# Mutational analysis of an antibody Fv directed at CdhR

The surface of the HTH-type transcriptional regulator CdhR that this antibody Fv covers is largely helical, with adjoining loops, and mixes charged side chains with exposed hydrophobic ones. All structures described here, and every gain, loss or neutral effect, are computational estimates rather than measurements.

Target sequence: MSPAADEDRLRDLAALRKVRDRIDRDYAQPLDVEALAAGVHMSAGHLSRQFKLVYGEPPYSYLMTRRIERAMALLRRGDVSVTEACFAVGFQSLGTFSTRFSELVGVSPSRYRADPGLGPGVPSWIEKQATRPIRNREAPTEPPA

Starting design: VH: EVQLQQSGPELVQPGASVKISCKTSGYNFTDYGMHWVKQSHGKSLEWIGGIYPSPDKISYKQSFKDKATLTVDKSSSTAYMELNSLTSEDSAVYYCATRSRLYWGQGTLVTVSA VL: DILLTQSPAILSVSPGERVSFSCRASQSVDIDLHWFQQRINGSPRLLIEYASKSLSGIPSRFSGSGSGTDFTLTINSVESEDIADYYCQQGAGLPLTFGSGTKLEIK

In silico complex, binder last:
Amino acid sequence: MSPAADEDRLRDLAALRKVRDRIDRDYAQPLDVEALAAGVHMSAGHLSRQFKLVYGEPPYSYLMTRRIERAMALLRRGDVSVTEACFAVGFQSLGTFSTRFSELVGVSPSRYRADPGLGPGVPSWIEKQATRPIRNREAPTEPPA
Amino acid sequence: EVQLQQSGPELVQPGASVKISCKTSGYNFTDYGMHWVKQSHGKSLEWIGGIYPSPDKISYKQSFKDKATLTVDKSSSTAYMELNSLTSEDSAVYYCATRSRLYWGQGTLVTVSA
Amino acid sequence: DILLTQSPAILSVSPGERVSFSCRASQSVDIDLHWFQQRINGSPRLLIEYASKSLSGIPSRFSGSGSGTDFTLTINSVESEDIADYYCQQGAGLPLTFGSGTKLEIK
């Protein structure tokens, strides 16, 4: 590989990391893939494909996983309603929130709020997707399971 | 101790506007939503809407979208509801409530005179 | 909108009796159904959340049950301080809605 090609690859991976970090920080805000892509000098389509290759899922799916993980944490506190958790993490619809929560967690948000013991065994796939660093191309060893 | 202190009673003429305050203390204001509820004399409770200071989300019951405006002042931990174009049907007690509706204000009586 | 129907409108009982309040939803609300007490001239007070979860500071004589569309609040042995209106409220859908209430009277 040429030094110039190596530098281009590293720049692209740094750009993807900036997008991931932006989503992790601003998960409660609406996702604007065009704006994120423009901010790192990529087309939206290119960003989505590269993000999926590196992080295992497209940016929107990654955002939804982040939101549901945060909602689980809020609901475990016991002093936040399902409605409040829904809006705190950036969902606009209780129906959509409930469906996505149930799909990822395996129980409804109201049942999880009432008995968090149903969910402390958060599927490891949620944790791995949320925290997975770039692996085996340019980054350190994957964290232990 | 969590406290929600609402502004005092209002006696107003038809067509006027009123702005009710709900000053909070004893918790992190931006960590929870604030709900507003109407109760007409001798009647059930009716949800008006909610405002969630982070991420600044507002939701209204459809029938109140043109009647009520919800705002917050994060620096003073105070929520506000403005009611416009008042009629006798708006005469009621109005409540603010937070933290899974566990804490309620004392209510604000609004009376719209004929 | 999710309609909550409370029955009866008035319950009249003697002290020490067991009393039950009914709330029926027009569609499933799973367990996102909550019960409030409102004494005369008072603010609503949350008694039971998520169908059956008791709250700190609420007397143990209050309990809730149900899921889906049919819910019950029970006072095991009514006391004079329990004279109040009782409301159910659902959080499963927007707009949030309350039932019309049941008034508890003591004979």

Binder residues carry the prefix HC (heavy chain) or LC (light chain), and unprefixed residues belong to the target. Numbering is sequential along each chain.

In the starting model, the heavy chain meets the loop residues Asp79, Val80 and Ser81 and the helical residues Glu84 and Phe87. The light chain faces Val82 and the stretch from Ser108 to Ala114. Each mutant is built on, and compared with, the best design so far, called the incumbent.

## 1. HC K57S + LC I31V

Relative to the incumbent, HC K57S + LC I31V is predicted to make the Fv a better binder. In CDR-H2, HC Lys57 packs against Phe87 and Gln92 and hydrogen-bonds to the latter. Serine keeps only the Phe87 contact, which HC Ser59 now shares. In CDR-L1, LC Val31 lies against Ser110 and Arg111 as isoleucine does, while LC Asp30 loses its hydrogen bond to Ser110.

Shorter side chains may fit more easily, but the contacts do not explain the gain, and neither mutation can be credited alone. Both are carried forward in the new incumbent.

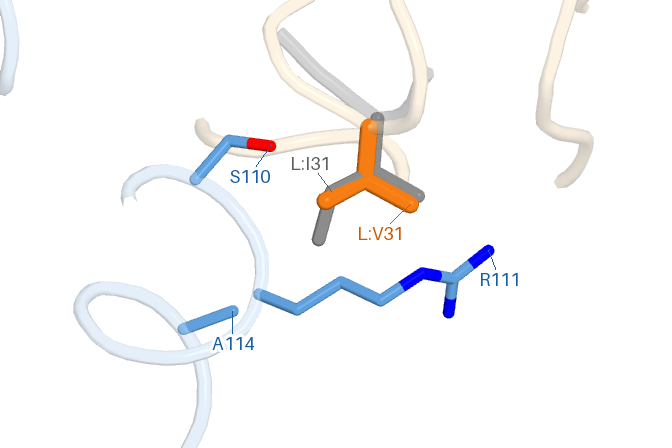
LC I31V beside Ser110, Arg111 and Ala114, with the old side chain in gray, the new one in orange and target residues in blue. In every panel, a dashed line is a polar contact in that particular model; some don't hold up in repeat predictions, and the text doesn't count them.

## 2. HC S100G + LC D32N

The affinity of the HC S100G + LC D32N mutant is estimated to be lower than the incumbent's. Glycine preserves the backbone hydrogen bond from HC Ser100, in CDR-H3, to Glu84, but has no side chain to rest on Ser81. LC Asn32 still touches Ser110, without the aspartate's charge. Lost packing, a more flexible loop or the removal of negative charge near the target's arginines could each contribute. The pair is discarded.

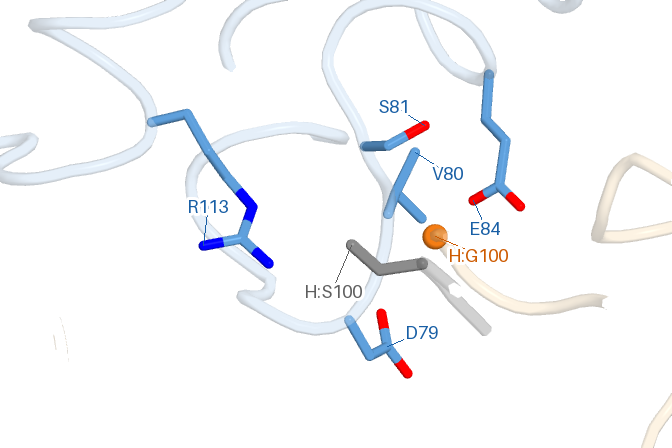
HC S100G with Val80, Ser81, Glu84 and Arg113.

## 3. LC G91I + LC G93F

LC G91I + LC G93F merits attention because it is predicted to impair binding severely. Both CDR-L3 glycines graze Leu94, and LC Gly91 also brushes Thr83. The mutant cannot be placed reliably on the target. Large side chains may find no room here, or may distort the loop. The incumbent stands.

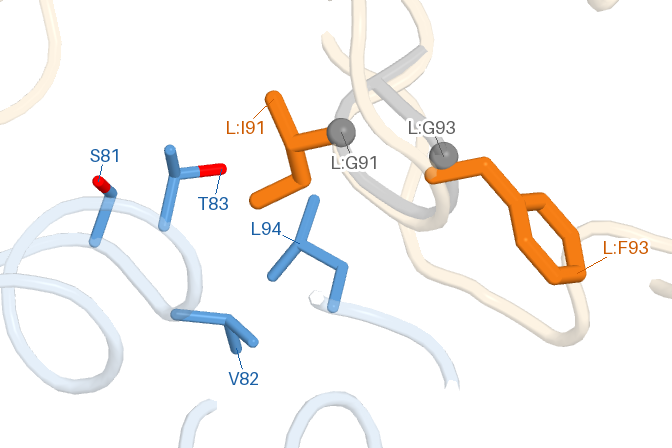
LC G91I + LC G93F laid onto the incumbent's pose, near Val82, Thr83 and Leu94.

## 4. LC D30L + LC D32N

LC D30L + LC D32N makes the Fv a far poorer predicted binder than the incumbent, which is retained. LC Asp30 hydrogen-bonds to Ser108 and forms a salt bridge with Arg111, and a leucine side chain can do neither. LC Asp32 rests on Ser110. With both carboxylates gone from CDR-L1, no dependable pose emerges. Since mutant 2 holds its pose with LC D32N, suspicion falls mainly on the leucine.

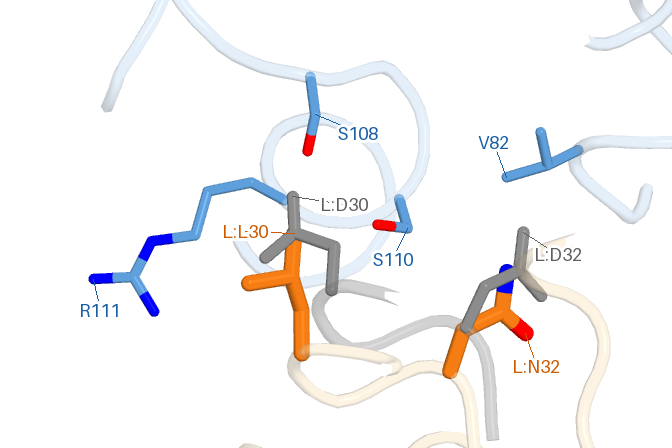
LC D30L + LC D32N with Ser108, Ser110 and Arg111.

## 5. HC S59L + LC D30L

For HC S59L + LC D30L, the estimated affinity is far below the incumbent's, and the binding geometry is again unresolved. Leucine at HC position 59 might seem a natural partner for Phe87, which the serine touches, but any benefit is hidden. The recurrence of LC D30L in another sharp decline suggests that the aspartate's bonds to Ser108 and Arg111 matter. Neither mutation is kept.

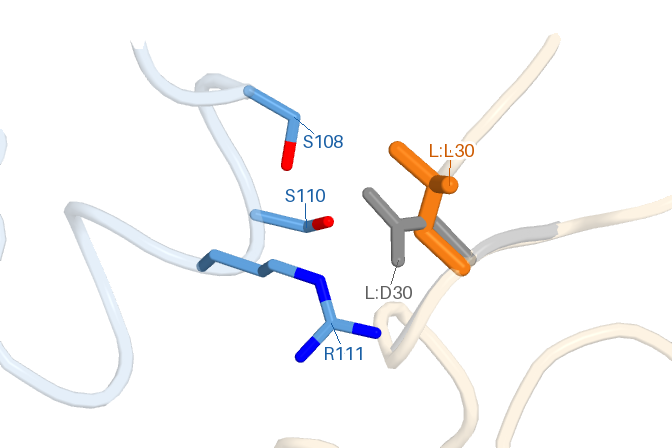
LC D30L laid onto the incumbent's pose, beside Ser108, Ser110 and Arg111.

## 6. HC S100Q + LC D32Q

HC S100Q + LC D32Q is of interest because it is expected to weaken binding greatly. HC Ser100 sits against Ser81 with its backbone bonded to Glu84, and LC Asp32 sits against Ser110. Glutamine lengthens both side chains, and the model finds no convincing complex. Crowding at either site is a plausible cause. The incumbent is unchanged.

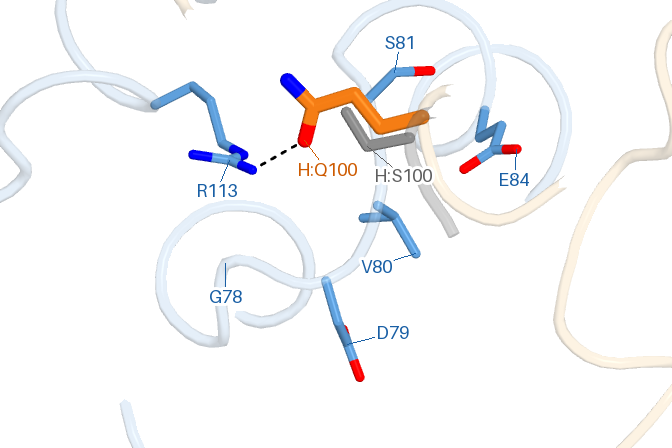
HC S100Q with Asp79, Val80, Ser81, Glu84 and Arg113.

## 7. HC Y52K + HC R99N

Against the incumbent, HC Y52K + HC R99N yields a much poorer predicted binder and is set aside. The ring of HC Tyr52 covers Glu84, Phe87 and Ala88, while HC Arg99 forms a salt bridge with Asp79. The mutant has no trustworthy pose. Lysine could in principle pair with Glu84, but it lacks a flat packing face, and asparagine has neither the charge nor the reach of arginine.

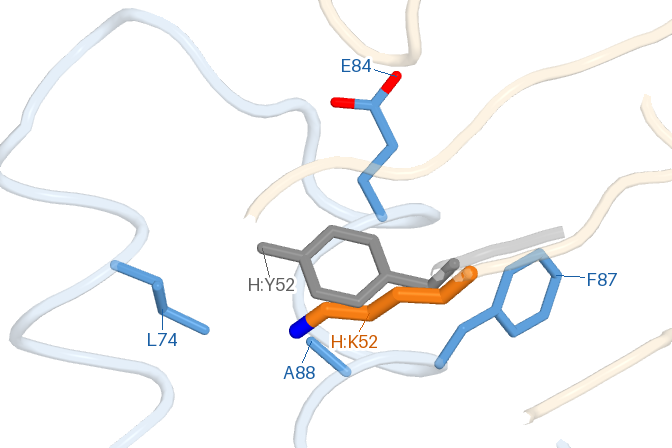
HC Y52K laid onto the incumbent's pose, near Glu84, Phe87 and Ala88.

## 8. HC Y32Q + LC L96S

The HC Y32Q + LC L96S mutant's computed affinity falls far short of the incumbent's. In CDR-H1, HC Tyr32 hydrogen-bonds to Arg77 and Asp79 while lying against Asp79 and Val80. In CDR-L3, LC Leu96 packs against Thr83. Both replacements trade packing surface for polarity, which may be why the placement of the Fv becomes uncertain. Neither is adopted.

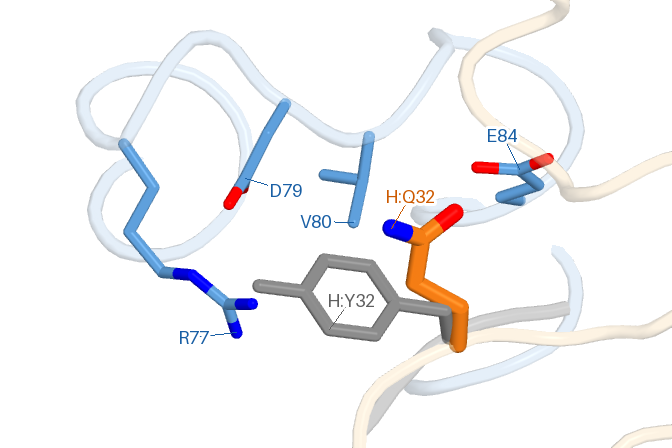
HC Y32Q laid onto the incumbent's pose, near Arg77, Asp79 and Val80.

## 9. HC Y32N + HC P55D

HC Y32N + HC P55D is informative in that it is predicted to damage binding heavily. No reliable complex is obtained, and the incumbent remains. Asparagine, like glutamine, probably cannot reproduce the tyrosine's combination of ring packing and long-reaching hydrogen bonds. Replacing HC Pro55 also removes a backbone constraint and introduces a charge where the proline meets the nonpolar Ala28 and Ala88.

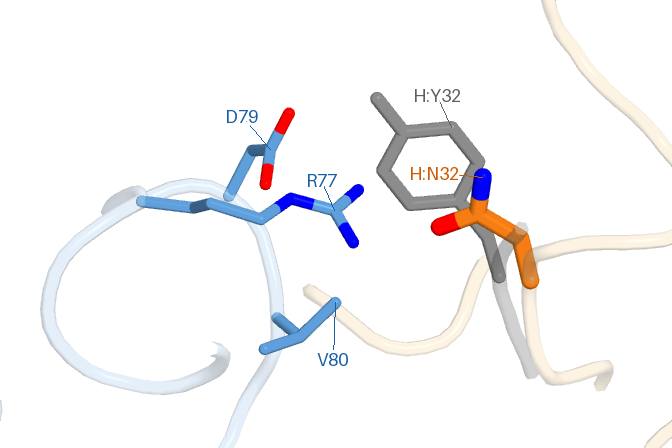
HC Y32N laid onto the incumbent's pose, beside Arg77, Asp79 and Val80.

## 10. HC H35K + HC R99Y

Compared with the incumbent, HC H35K + HC R99Y gives a poorer binder in the model. HC His35 hydrogen-bonds to Glu84, whereas lysine, despite its complementary charge, makes no stable contact. HC Tyr99 gives up the arginine's salt bridge with Asp79, instead packing against Thr83, Glu84 and Phe87 and making a backbone hydrogen bond to Ser81.

The pose shifts, and the HC Gly33 backbone bonds to Glu84. Packing is lost between HC Tyr32 and Val80, HC Pro55 and Ala28, and HC Ser100 and Ser81. The new contacts apparently do not repay these losses, and the mutant is dropped.

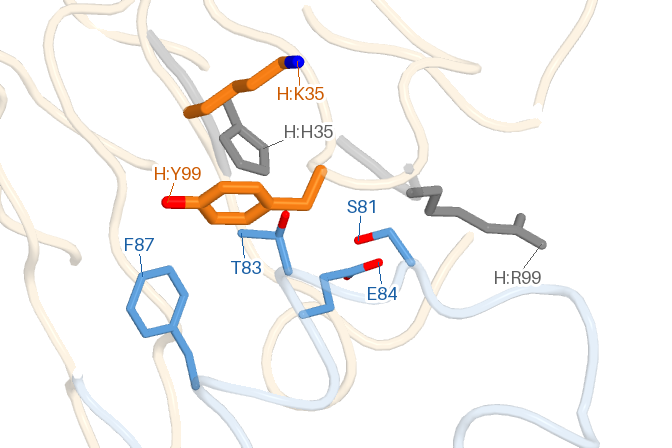
HC H35K + HC R99Y near Ser81, Thr83, Glu84 and Phe87, with the incumbent laid onto the mutant's pose.

## 11. HC D31E + HC S100A

The affinity of HC D31E + HC S100A is estimated to be close to the incumbent's. HC Asp31 only skims Arg77, and the longer glutamate reaches it to form a salt bridge. HC Ala100 keeps the backbone bond to Glu84 and packs against both Val80 and Ser81. A small side chain thus seems sufficient here, although opposing effects could cancel. The added salt bridge brings no evident net gain, and the incumbent stays.

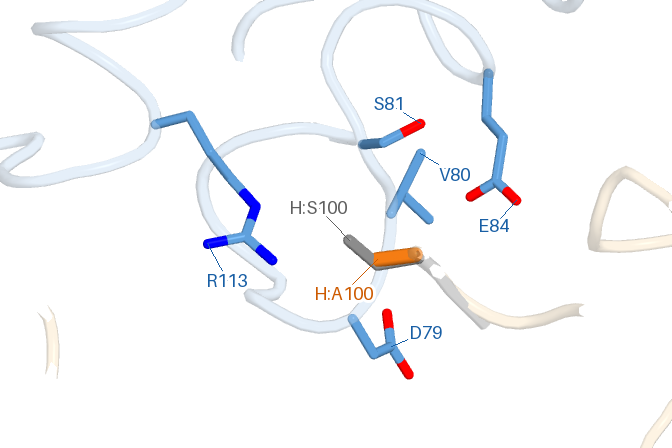
HC S100A with Val80, Ser81, Glu84 and Arg113.

## 12. HC Y32Q + HC Y52R

HC Y32Q + HC Y52R deserves a look because it is computed to reduce binding drastically. It removes the ring lying on Asp79 and Val80 together with the ring covering Glu84, Phe87 and Ala88, and leaves the pose undetermined. The result agrees with mutants 7 to 9 in suggesting that flexible or polar side chains substitute poorly for these aromatics. The pair is not retained.

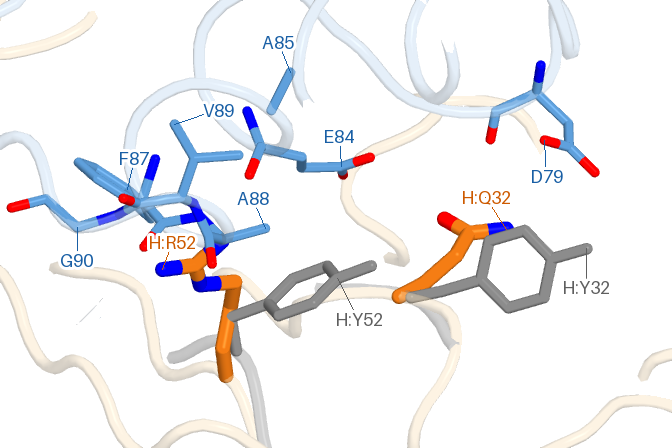
HC Y32Q + HC Y52R laid onto the incumbent's pose, near Asp79, Glu84, Phe87 and Ala88.

## 13. HC D31E + LC Y50H

Relative to the incumbent, HC D31E + LC Y50H is predicted to make a far poorer binder and is rejected. HC Glu31 again bridges to Arg77. In CDR-L2, LC His50 keeps the tyrosine's packing against Ser110, Arg113 and Ala114, but loses both its packing against Val82 and its hydrogen bond to that residue's backbone. Since HC D31E is tolerated in mutant 11, the likelier cause is that histidine is too short to reach Val82.

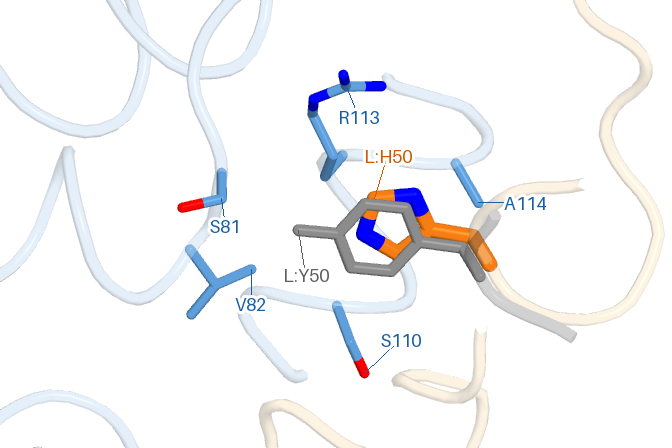
LC Y50H with Val82, Ser110, Arg113 and Ala114.

## 14. HC G33E + HC S59Y

The HC G33E + HC S59Y mutant has a lower estimated affinity than the incumbent. HC Gly33 is only lightly in contact with Glu84. Glutamate packs against it and adds a backbone hydrogen bond, but brings like charges together. HC Tyr59 touches Phe87, as the serine does.

The Fv shifts, so that HC Pro55 leaves Ala28 and Ala88, and HC Ser100 exchanges its packing on Ser81 for hydrogen bonds to the Ser81 backbone and Glu84. Charge repulsion or added bulk may drive the move. Neither mutation is carried forward.

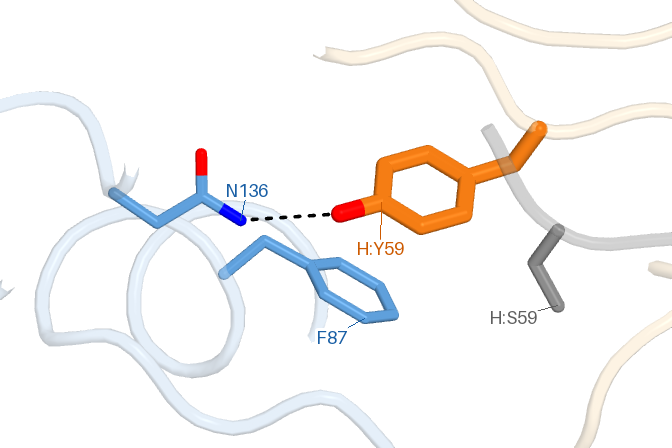
HC S59Y with Phe87 and Asn136.

## 15. HC Y52F + LC G93S

HC Y52F + LC G93S merits attention because it is predicted to improve binding. HC Phe52 keeps a ring against Glu84 and Phe87, though it no longer touches Ala88. LC Ser93 grazes Leu94, as glycine does, and HC Ser100 gains a hydrogen bond to Arg113.

The tyrosine hydroxyl appears dispensable, and serine may steady CDR-L3 without the bulk introduced in mutant 3. The gain cannot be assigned to either mutation alone. Both pass into the new incumbent.

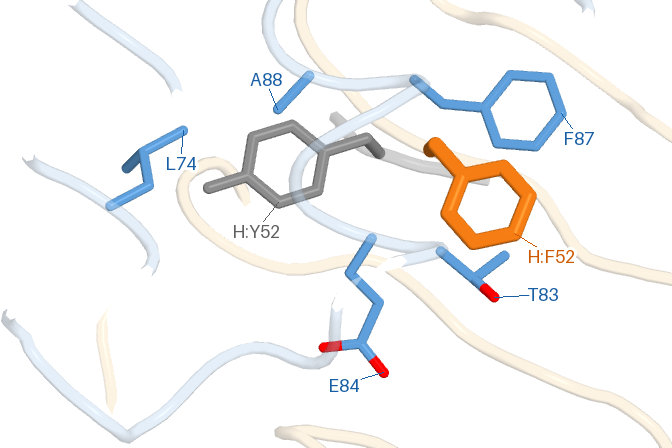
HC Y52F with Thr83, Glu84, Phe87 and Ala88.

## 16. HC S100G + LC D32N

On this background, HC S100G + LC D32N makes the Fv a poorer predicted binder than the incumbent, echoing mutant 2. Glycine keeps the backbone bond to Glu84 but forfeits the serine's packing on Val80 and Ser81 and its hydrogen bond to Arg113. LC Asn32 still meets Ser110. Hydrogen bonds from HC His35 to Glu84 and from LC Lys53 to the Arg113 backbone also disappear, suggesting a wider loosening of the interface. The incumbent is kept.

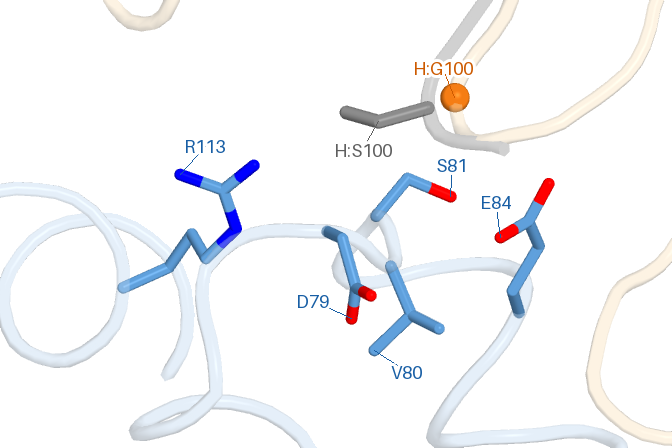
HC S100G beside Val80, Ser81, Glu84 and Arg113.

## The resulting design

The best design overall is mutant 15, which carries HC Y52F + HC K57S + LC I31V + LC G93S. It is predicted to bind far better than the starting Fv, and its interface is modelled with confidence.

Final sequence: VH: EVQLQQSGPELVQPGASVKISCKTSGYNFTDYGMHWVKQSHGKSLEWIGGIFPSPDSISYKQSFKDKATLTVDKSSSTAYMELNSLTSEDSAVYYCATRSRLYWGQGTLVTVSA VL: DILLTQSPAILSVSPGERVSFSCRASQSVDVDLHWFQQRINGSPRLLIEYASKSLSGIPSRFSGSGSGTDFTLTINSVESEDIADYYCQQGASLPLTFGSGTKLEIK

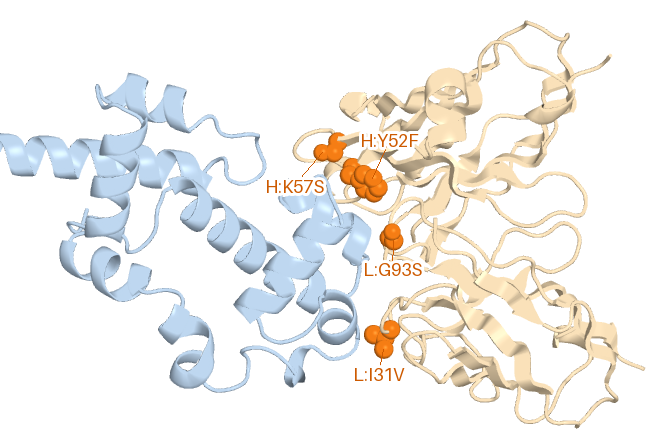
The whole final complex, with the target in pale blue, the binder in pale orange and side chains that differ from the start as orange spheres.

## What CdhR asks of a binder

Because every mutant carries paired mutations, preferences at single positions are inferences. On the heavy chain, the predictions favor tyrosine at HC 32 over Asp79 and Val80, arginine at HC 99 to pair with Asp79, and histidine at HC 35 to bond to Glu84. They favor an aromatic ring at HC 52, phenylalanine in the best design, against Glu84 and Phe87, with proline at HC 55 and serines at HC 57 and HC 59 nearby. HC 100 suits a small side chain, serine or alanine.

On the light chain, they favor aspartate at LC 30 for Ser108 and Arg111, and a tyrosine at LC 50 that spans from Val82 to Arg113 and Ala114. LC Val31 and LC Asp32 cover Ser110. LC Glu49 pairs with Arg113 and LC Leu94 packs against Phe87 and Leu94, although neither is varied here.

The predictions disfavor replacing the interface aromatics with polar or charged residues, removing the charges that face Asp79 and Arg111, and placing an acid beside Glu84. They also count against bulk at LC 91 and LC 93, and against glycine or glutamine at HC 100. The designs that fare best preserve the existing anchors and make modest changes around them.